Designing a nanobody against a bacterial DUF4387 domain-containing protein

The site on this DUF4387 protein posed a problem of mixed chemistry. Nonpolar side chains from helices and strands lay among charged ones and exposed backbone groups, so a binder had to cover the greasy parts without leaving polar atoms unpaired. All structures and outcomes described here were computed, and none was measured.

Target sequence: MSQTLADIAPVIRSKNAGPTLLTIDVMFKDSAAYRRGLAAVTRDTVAKLYGLEPGAVKLAPYPPALALKITIPRLVTAGSPGDRDVYGAQQHAPLLTVPA

Starting nanobody: QVQLVESGGGSVQAGGSLRLSCAASGQISTLEAAGWFRQAPGKEREGVAALRVSDGSTYYADSVKGRFTVSLDNAKNTVYLQMNSLKPEDTALYYCAATNPDVLTVDSDLYYPYWGQGTQVTVSA

In silico complex, binder last:
Amino acid sequence: MSQTLADIAPVIRSKNAGPTLLTIDVMFKDSAAYRRGLAAVTRDTVAKLYGLEPGAVKLAPYPPALALKITIPRLVTAGSPGDRDVYGAQQHAPLLTVPA
Amino acid sequence: QVQLVESGGGSVQAGGSLRLSCAASGQISTLEAAGWFRQAPGKEREGVAALRVSDGSTYYADSVKGRFTVSLDNAKNTVYLQMNSLKPEDTALYYCAATNPDVLTVDSDLYYPYWGQGTQVTVSA
């Protein structure tokens, strides 16, 4: 049975980092899941999901919390016309099905 | 899928030198950092050296600084650990590790999802 990021990371959530950036926190259930997540989440994978160049993706592992922080540009500036998620709370959804 | 294979371990007298190799194969284009770890009998595994692939920056544990050098041959997809002025306390099973983020640390083995099987280094007095 194939697992996804959502299966091994009980918390995946996004929020704004200022008006032009989005952070996505991925918190893994244990150290084995964490290692699988670090193997599965690459700059290339995130870039494809969000229509970005890989260089625009920042990955910051934080082992003490078994967490990975992903920072990317927002495609729509927070609070601007066309923004459907002012606080950036729903923009992690493309990551939920990443194979892990 | 990434595979890491260490080689170059062996026995040497104190003051000698060895060069360890770590050949990477598989889907390695996303790997941005490599590290060397070691584990002596009865001790916890400890970080030895790290290398950032993008710019070749290196980090060394204090116990090996000035004696060990980590380097990368991109053409061969191989990371090396040159170990000079070896001491009996360097005796350990040495592991190569790699990870996708461009970290420059070996503070924790949790940064590294990919590991080799290890190669033994034995330094006799």

Residues are numbered sequentially along each chain, not by an antibody scheme. At the start, the nanobody's CDR3 lay across target Y34, L38, A39, P61 and P63, with its D109 paired to target R35. From CDR1, T30 touched target T42 and E32 formed a salt bridge with target R43. Each variant was made from the current lead and compared with it.

1. The change P101->A in CDR3 raised predicted affinity, and the variant became the current lead. Alanine rested on target P61, as proline had. Elsewhere, binder L110 gained a backbone hydrogen bond to target Y34, while the D109 salt bridge and some packing disappeared. Removing the proline ring may have let the loop settle more comfortably.

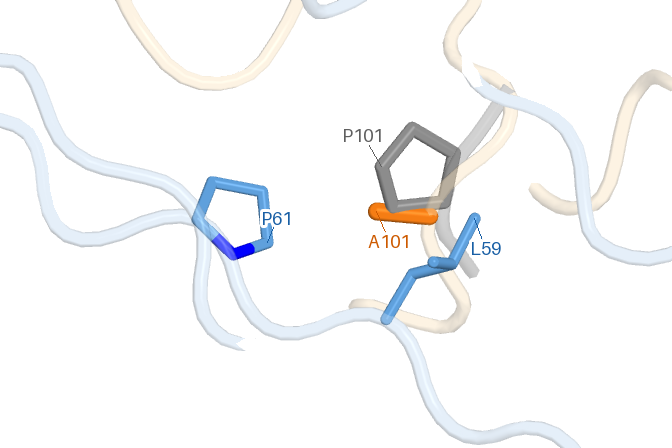
P101->A beside target L59 and P61, with the old side chain gray, the new one orange and target residues blue. Throughout, dashed lines are the polar contacts of just the one model drawn; the discussion ignores those that don't recur across predictions.

2. With E32->Y in CDR1 and L110->M in CDR3, predicted affinity was much higher, and both were carried forward. Methionine kept leucine's contacts with target Y34 and P63, while tyrosine gave up the salt bridge and only grazed target R43. That arginine now paired with binder D102 and hydrogen-bonded to the backbone of binder N100. D102 also bonded backbone to backbone with target L59 in a strand. Removing the glutamate may have freed R43 for CDR3, but neither change could be credited alone.

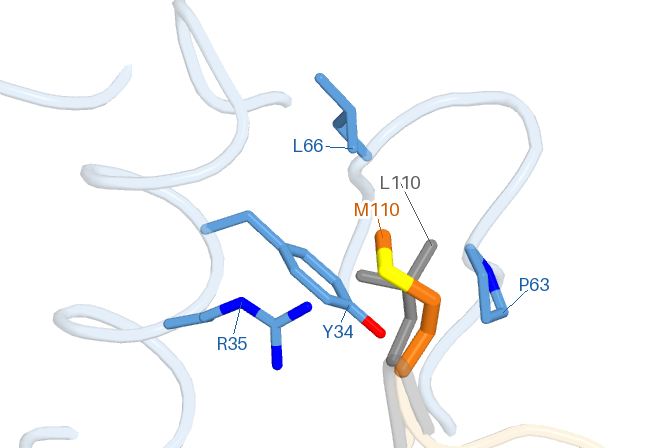
L110->M with target Y34, R35, P63 and L66.

3. Y114->T, at the end of CDR3, lowered predicted affinity and was dropped. Tyrosine had covered target A39 and hydrogen-bonded to its backbone, whereas threonine hardly reached it. The short, branched side chain probably suited this spot poorly, despite new contacts made by binder N100 and P113.

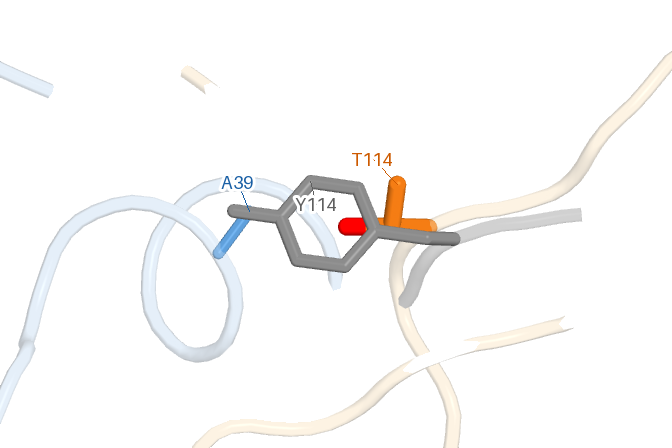
Y114->T beside target A39.

4. The variant carrying Y32->W and P113->G was far less likely to bind, by the model. Tryptophan gained packing against target R43, but glycine all but lost the contacts that proline had made with L38 and A39 on the target helix. Losing that nonpolar cover and loosening CDR3 was a plausible cause, although the two changes were not separated.

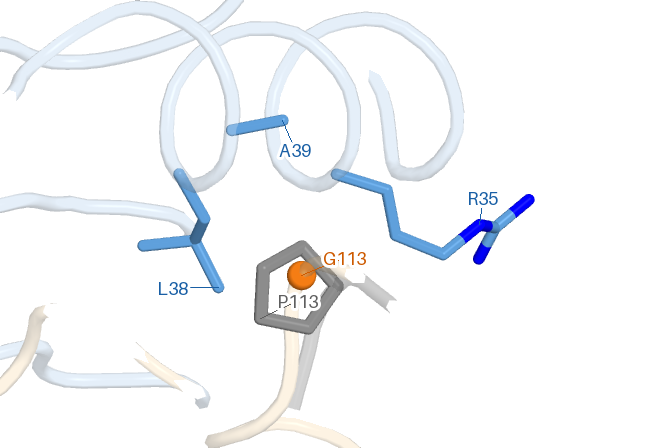
P113->G with target R35, L38 and A39.

5. Together, S29->Y, M110->L and Y112->F gave lower predicted affinity. Binder position 29 lost a faint contact with target D44, and 112 had no stable contact before or after. Leucine at 110 retained the backbone bond to target Y34 and the packing on P63, but no longer lay against Y34. Methionine's longer, more pliable chain may have spanned the two rings better.

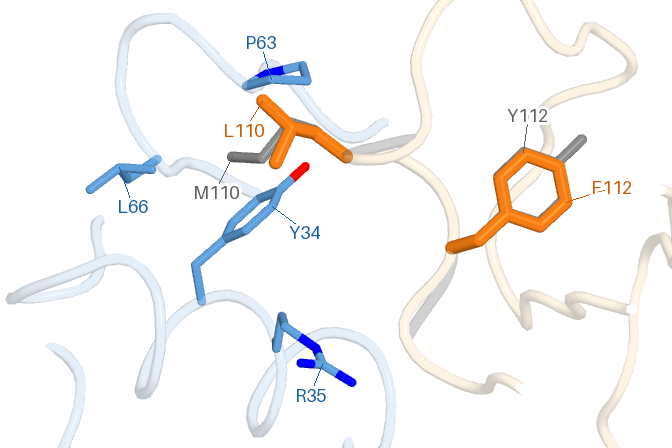
M110->L and Y112->F, with target Y34, R35, P63 and L66.

6. Combining T30->R, Y111->F and Y112->D made binding much less likely, by the model. In the lead, binder T30 had fitted against target T42 and D44, and Y111 against P61 and P63. The variant could not be placed reliably, so there were no new contacts to read. The two added charges were more suspect than the lost hydroxyl at 111, on chemical grounds only.

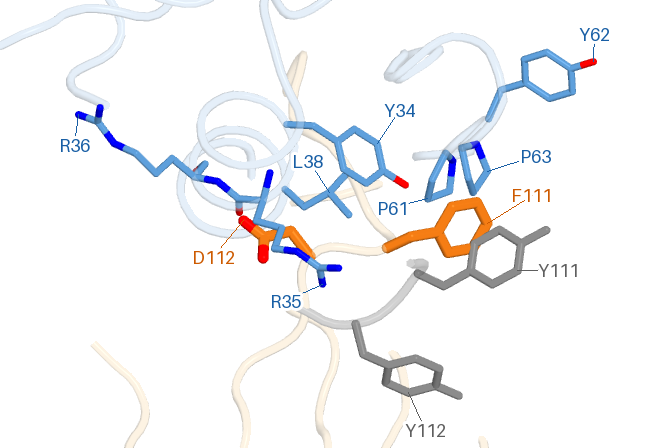
Y111->F and Y112->D laid onto the lead's pose, with target residues including Y34, R35, P61 and P63.

7. After Y32->D, A101->F and V103->Y, predicted affinity fell sharply. Phenylalanine reached target L38 and L68 in addition to L59 and P61, and aspartate took over the R43 salt bridge from binder D102. However, tyrosine lost valine's hold on target P61, and binder N100 lost its hydrogen bond to the L38 backbone. The added bulk may have displaced CDR3, outweighing the new contacts.

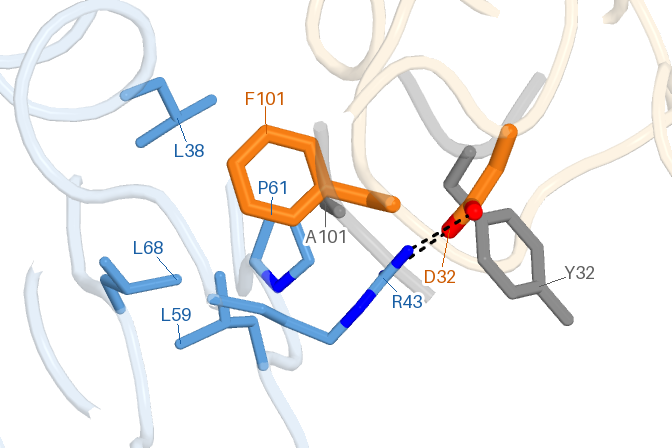
A101->F and Y32->D with target L38, R43, L59, P61 and L68.

8. T30->P, D102->I and Y111->V left the nanobody far less likely to bind, by the model, and no dependable pose emerged. Binder D102 had paired with target R43, packed against K58 and L59, and hydrogen-bonded to the L59 backbone. Isoleucine could supply none of its side-chain polar interactions, though stiffening CDR1 or shrinking the residue over target P61 and P63 could also have contributed.

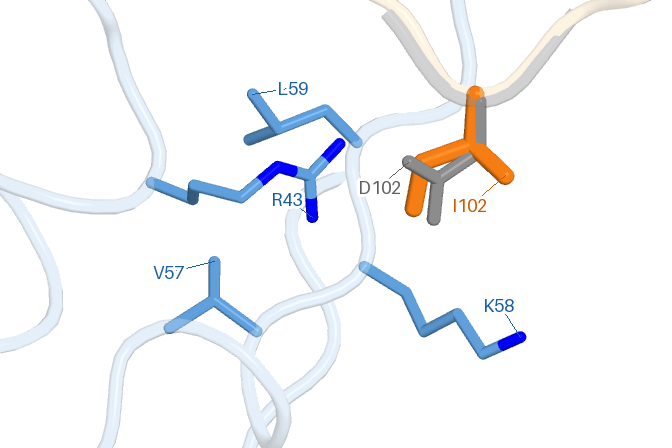
D102->I superimposed on the lead's pose, with target R43, V57, K58 and L59.

9. On its own, P113->K brought a large drop in predicted affinity. Proline had sat on target L38 and A39, while the lysine variant had no convincing placement. A flexible, positively charged chain was probably a poor substitute for a compact ring on this nonpolar patch, especially near target R35.

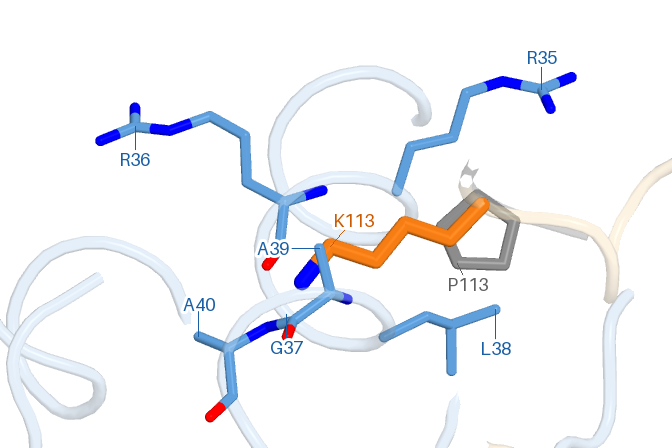
P113->K laid onto the lead's pose, with target R35 through A40.

10. Y32->G left predicted affinity essentially unchanged, and the lead stayed as it was. Both residues only brushed target R43. The arginine exchanged its bonds to binder N100 and D102 for bonds to the backbone of binder T30 and L31. Evidently neither the tyrosine ring nor the D102 salt bridge was indispensable.

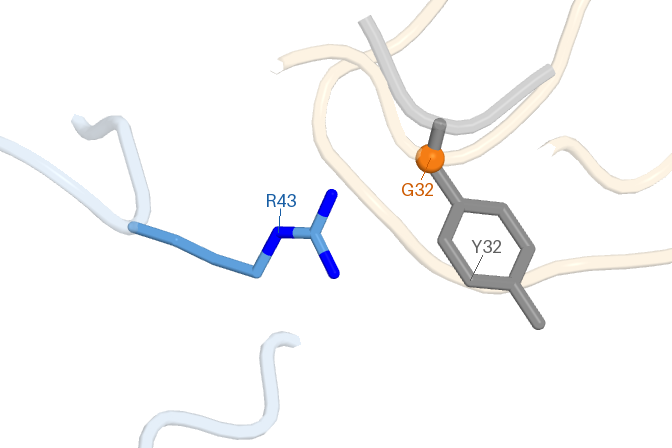
Y32->G beside target R43.

11. With T30->Q, Y111->S and Y114->M, the nanobody was about as likely to bind as the lead, by the model, and the changes were not kept. Glutamine still lay against target T42 and D44. Serine retained P61, lost P63 and hydrogen-bonded to target Y34, while binder M110 lost its own bond to that residue. Methionine at 114 scarcely touched target A39, much like the earlier threonine, so either it was better tolerated or gains elsewhere compensated.

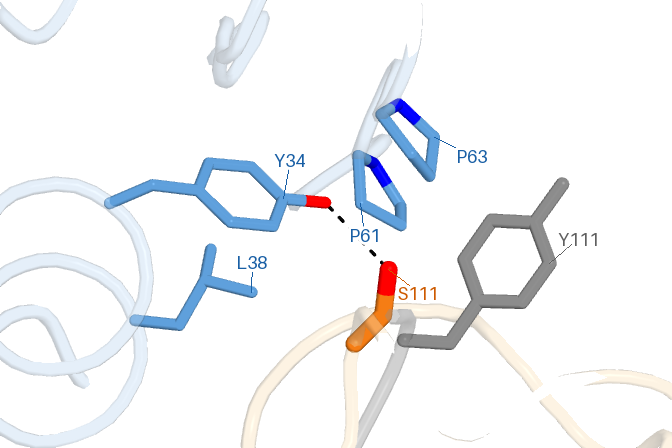
Y111->S with target Y34, L38, P61 and P63.

12. Predicted affinity was far lower for T30->R, A101->R and D102->F, and the binding geometry became uncertain. Binder A101 had nestled against target L59 and P61, an unpromising place for a long, charged side chain. Phenylalanine also removed the carboxylate at 102, and arginine returned to position 30, so the blame could not be apportioned.

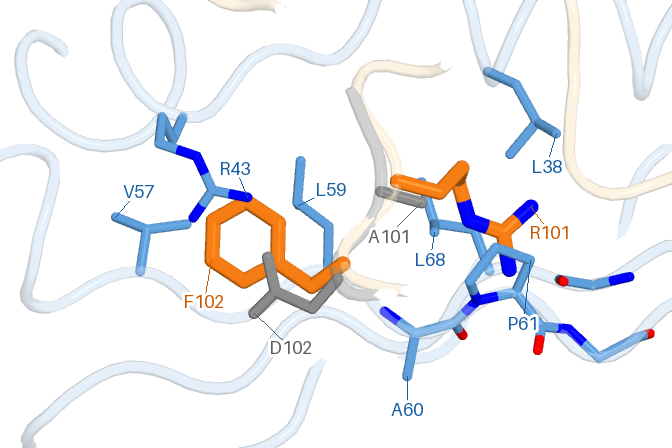
D102->F and A101->R superimposed on the lead's pose, with target residues including L38, R43, L59 and P61.

13. The single change Y112->R made binding far less likely, by the model, with no trustworthy pose. The contacts did not explain this, because binder Y112 had made no lasting contact with the target. Its ring may instead have supported the conformation of CDR3.

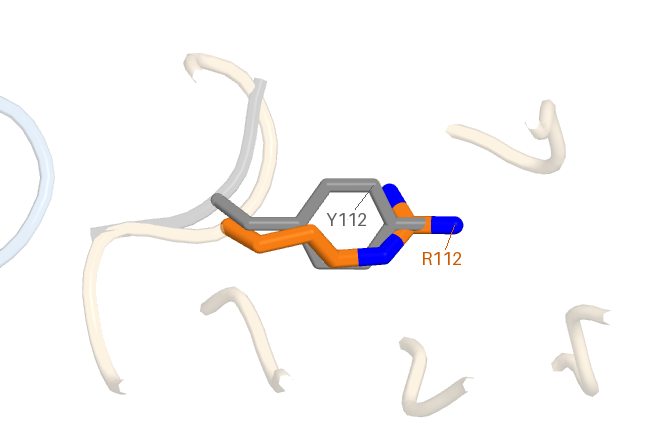
Y112->R laid onto the lead's pose, with no target residue near enough to draw.

14. T30->S, A33->S and Y112->F yielded higher predicted affinity, and this variant became the current lead. Serine 30 stayed against target T42 and formed a hydrogen bond to D44, which threonine had merely packed against. Binder positions 33 and 112 remained without persistent target contacts. The new bond was the visible gain, but indirect effects from the other two changes could not be excluded.

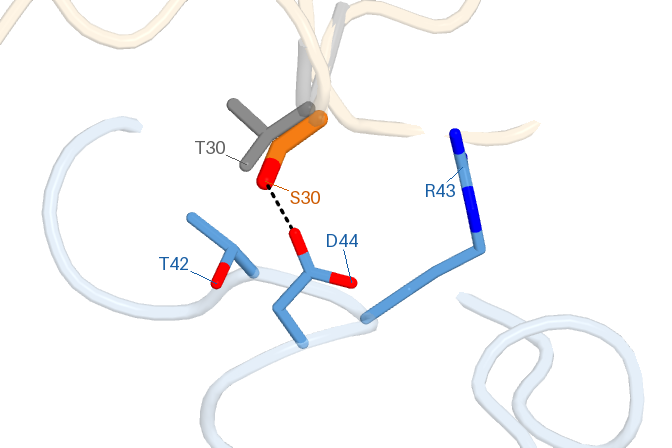
T30->S with target T42, R43 and D44.

15. S30->Y with N100->L reduced predicted affinity. Tyrosine packed against target T42 and D44 but lost the hydrogen bond. Leucine kept the backbone bond to target R43 and touched A39 and T42, but could not reproduce asparagine's side-chain bonds to the L38 and A39 backbone. Both changes traded hydrogen bonds for packing, apparently a poor exchange here.

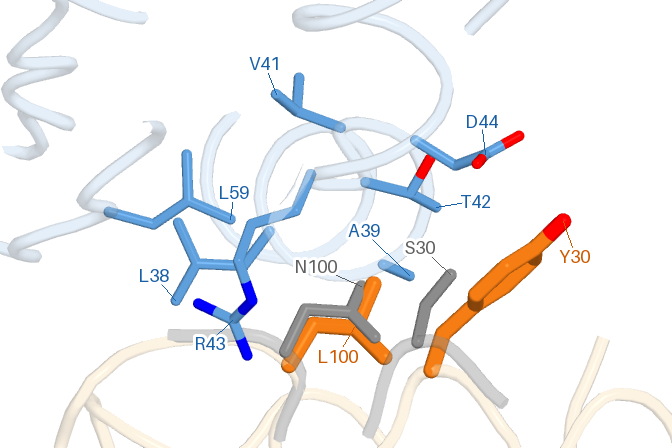
N100->L and S30->Y with target residues including L38, A39, T42 and D44.

16. P113->W gave much lower predicted affinity and no credible pose. Although tryptophan was hydrophobic, it was probably too large to take proline's place against target L38 and A39, and it lacked proline's restraint on the backbone.

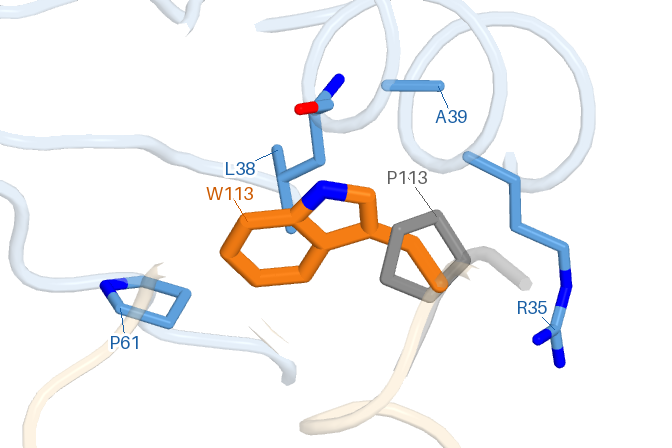
P113->W with target R35, L38, A39 and P61.

The best design overall was variant 14, which carried T30->S, E32->Y, A33->S, P101->A, L110->M and Y112->F. Its modelled interface was confident, and its predicted affinity was much higher than that of the starting nanobody.

Final nanobody: QVQLVESGGGSVQAGGSLRLSCAASGQISSLYSAGWFRQAPGKEREGVAALRVSDGSTYYADSVKGRFTVSLDNAKNTVYLQMNSLKPEDTALYYCAATNADVLTVDSDMYFPYWGQGTQVTVSA

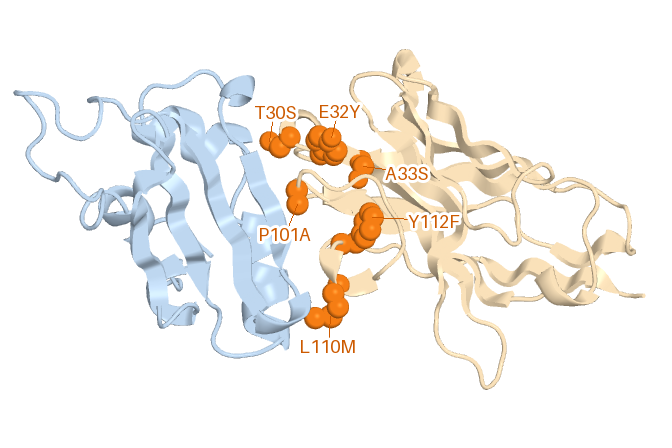
The final complex, with the target pale blue, the binder pale orange and side chains that differ from the start as orange spheres.

For this target, the predictions favored a CDR3 that combined compact nonpolar side chains with hydrogen bonds to the target's backbone. The preferred binder had proline at 113 over target L38 and A39, alanine at 101 against L59 and P61, valine at 103 on P61, and methionine at 110 across Y34 and P63. Its N100 bonded to the backbone of target L38 and A39, and its D102 to that of L59. Tyrosines at 111 and 114 added cover, though both were replaceable in one combination. In CDR1, a small hydroxyl side chain at 30 suited target D44, while position 32 needed no large side chain.

The predictions argued against replacing binder P113, putting bulk at 101, or making 100 or 102 hydrophobic, although the evidence against the last two moves came only from combined changes. They also favored an aromatic residue over a charge at 112, even without target contact. Salt bridges appeared less important than shape and hydrogen bonding, since the final interface had none.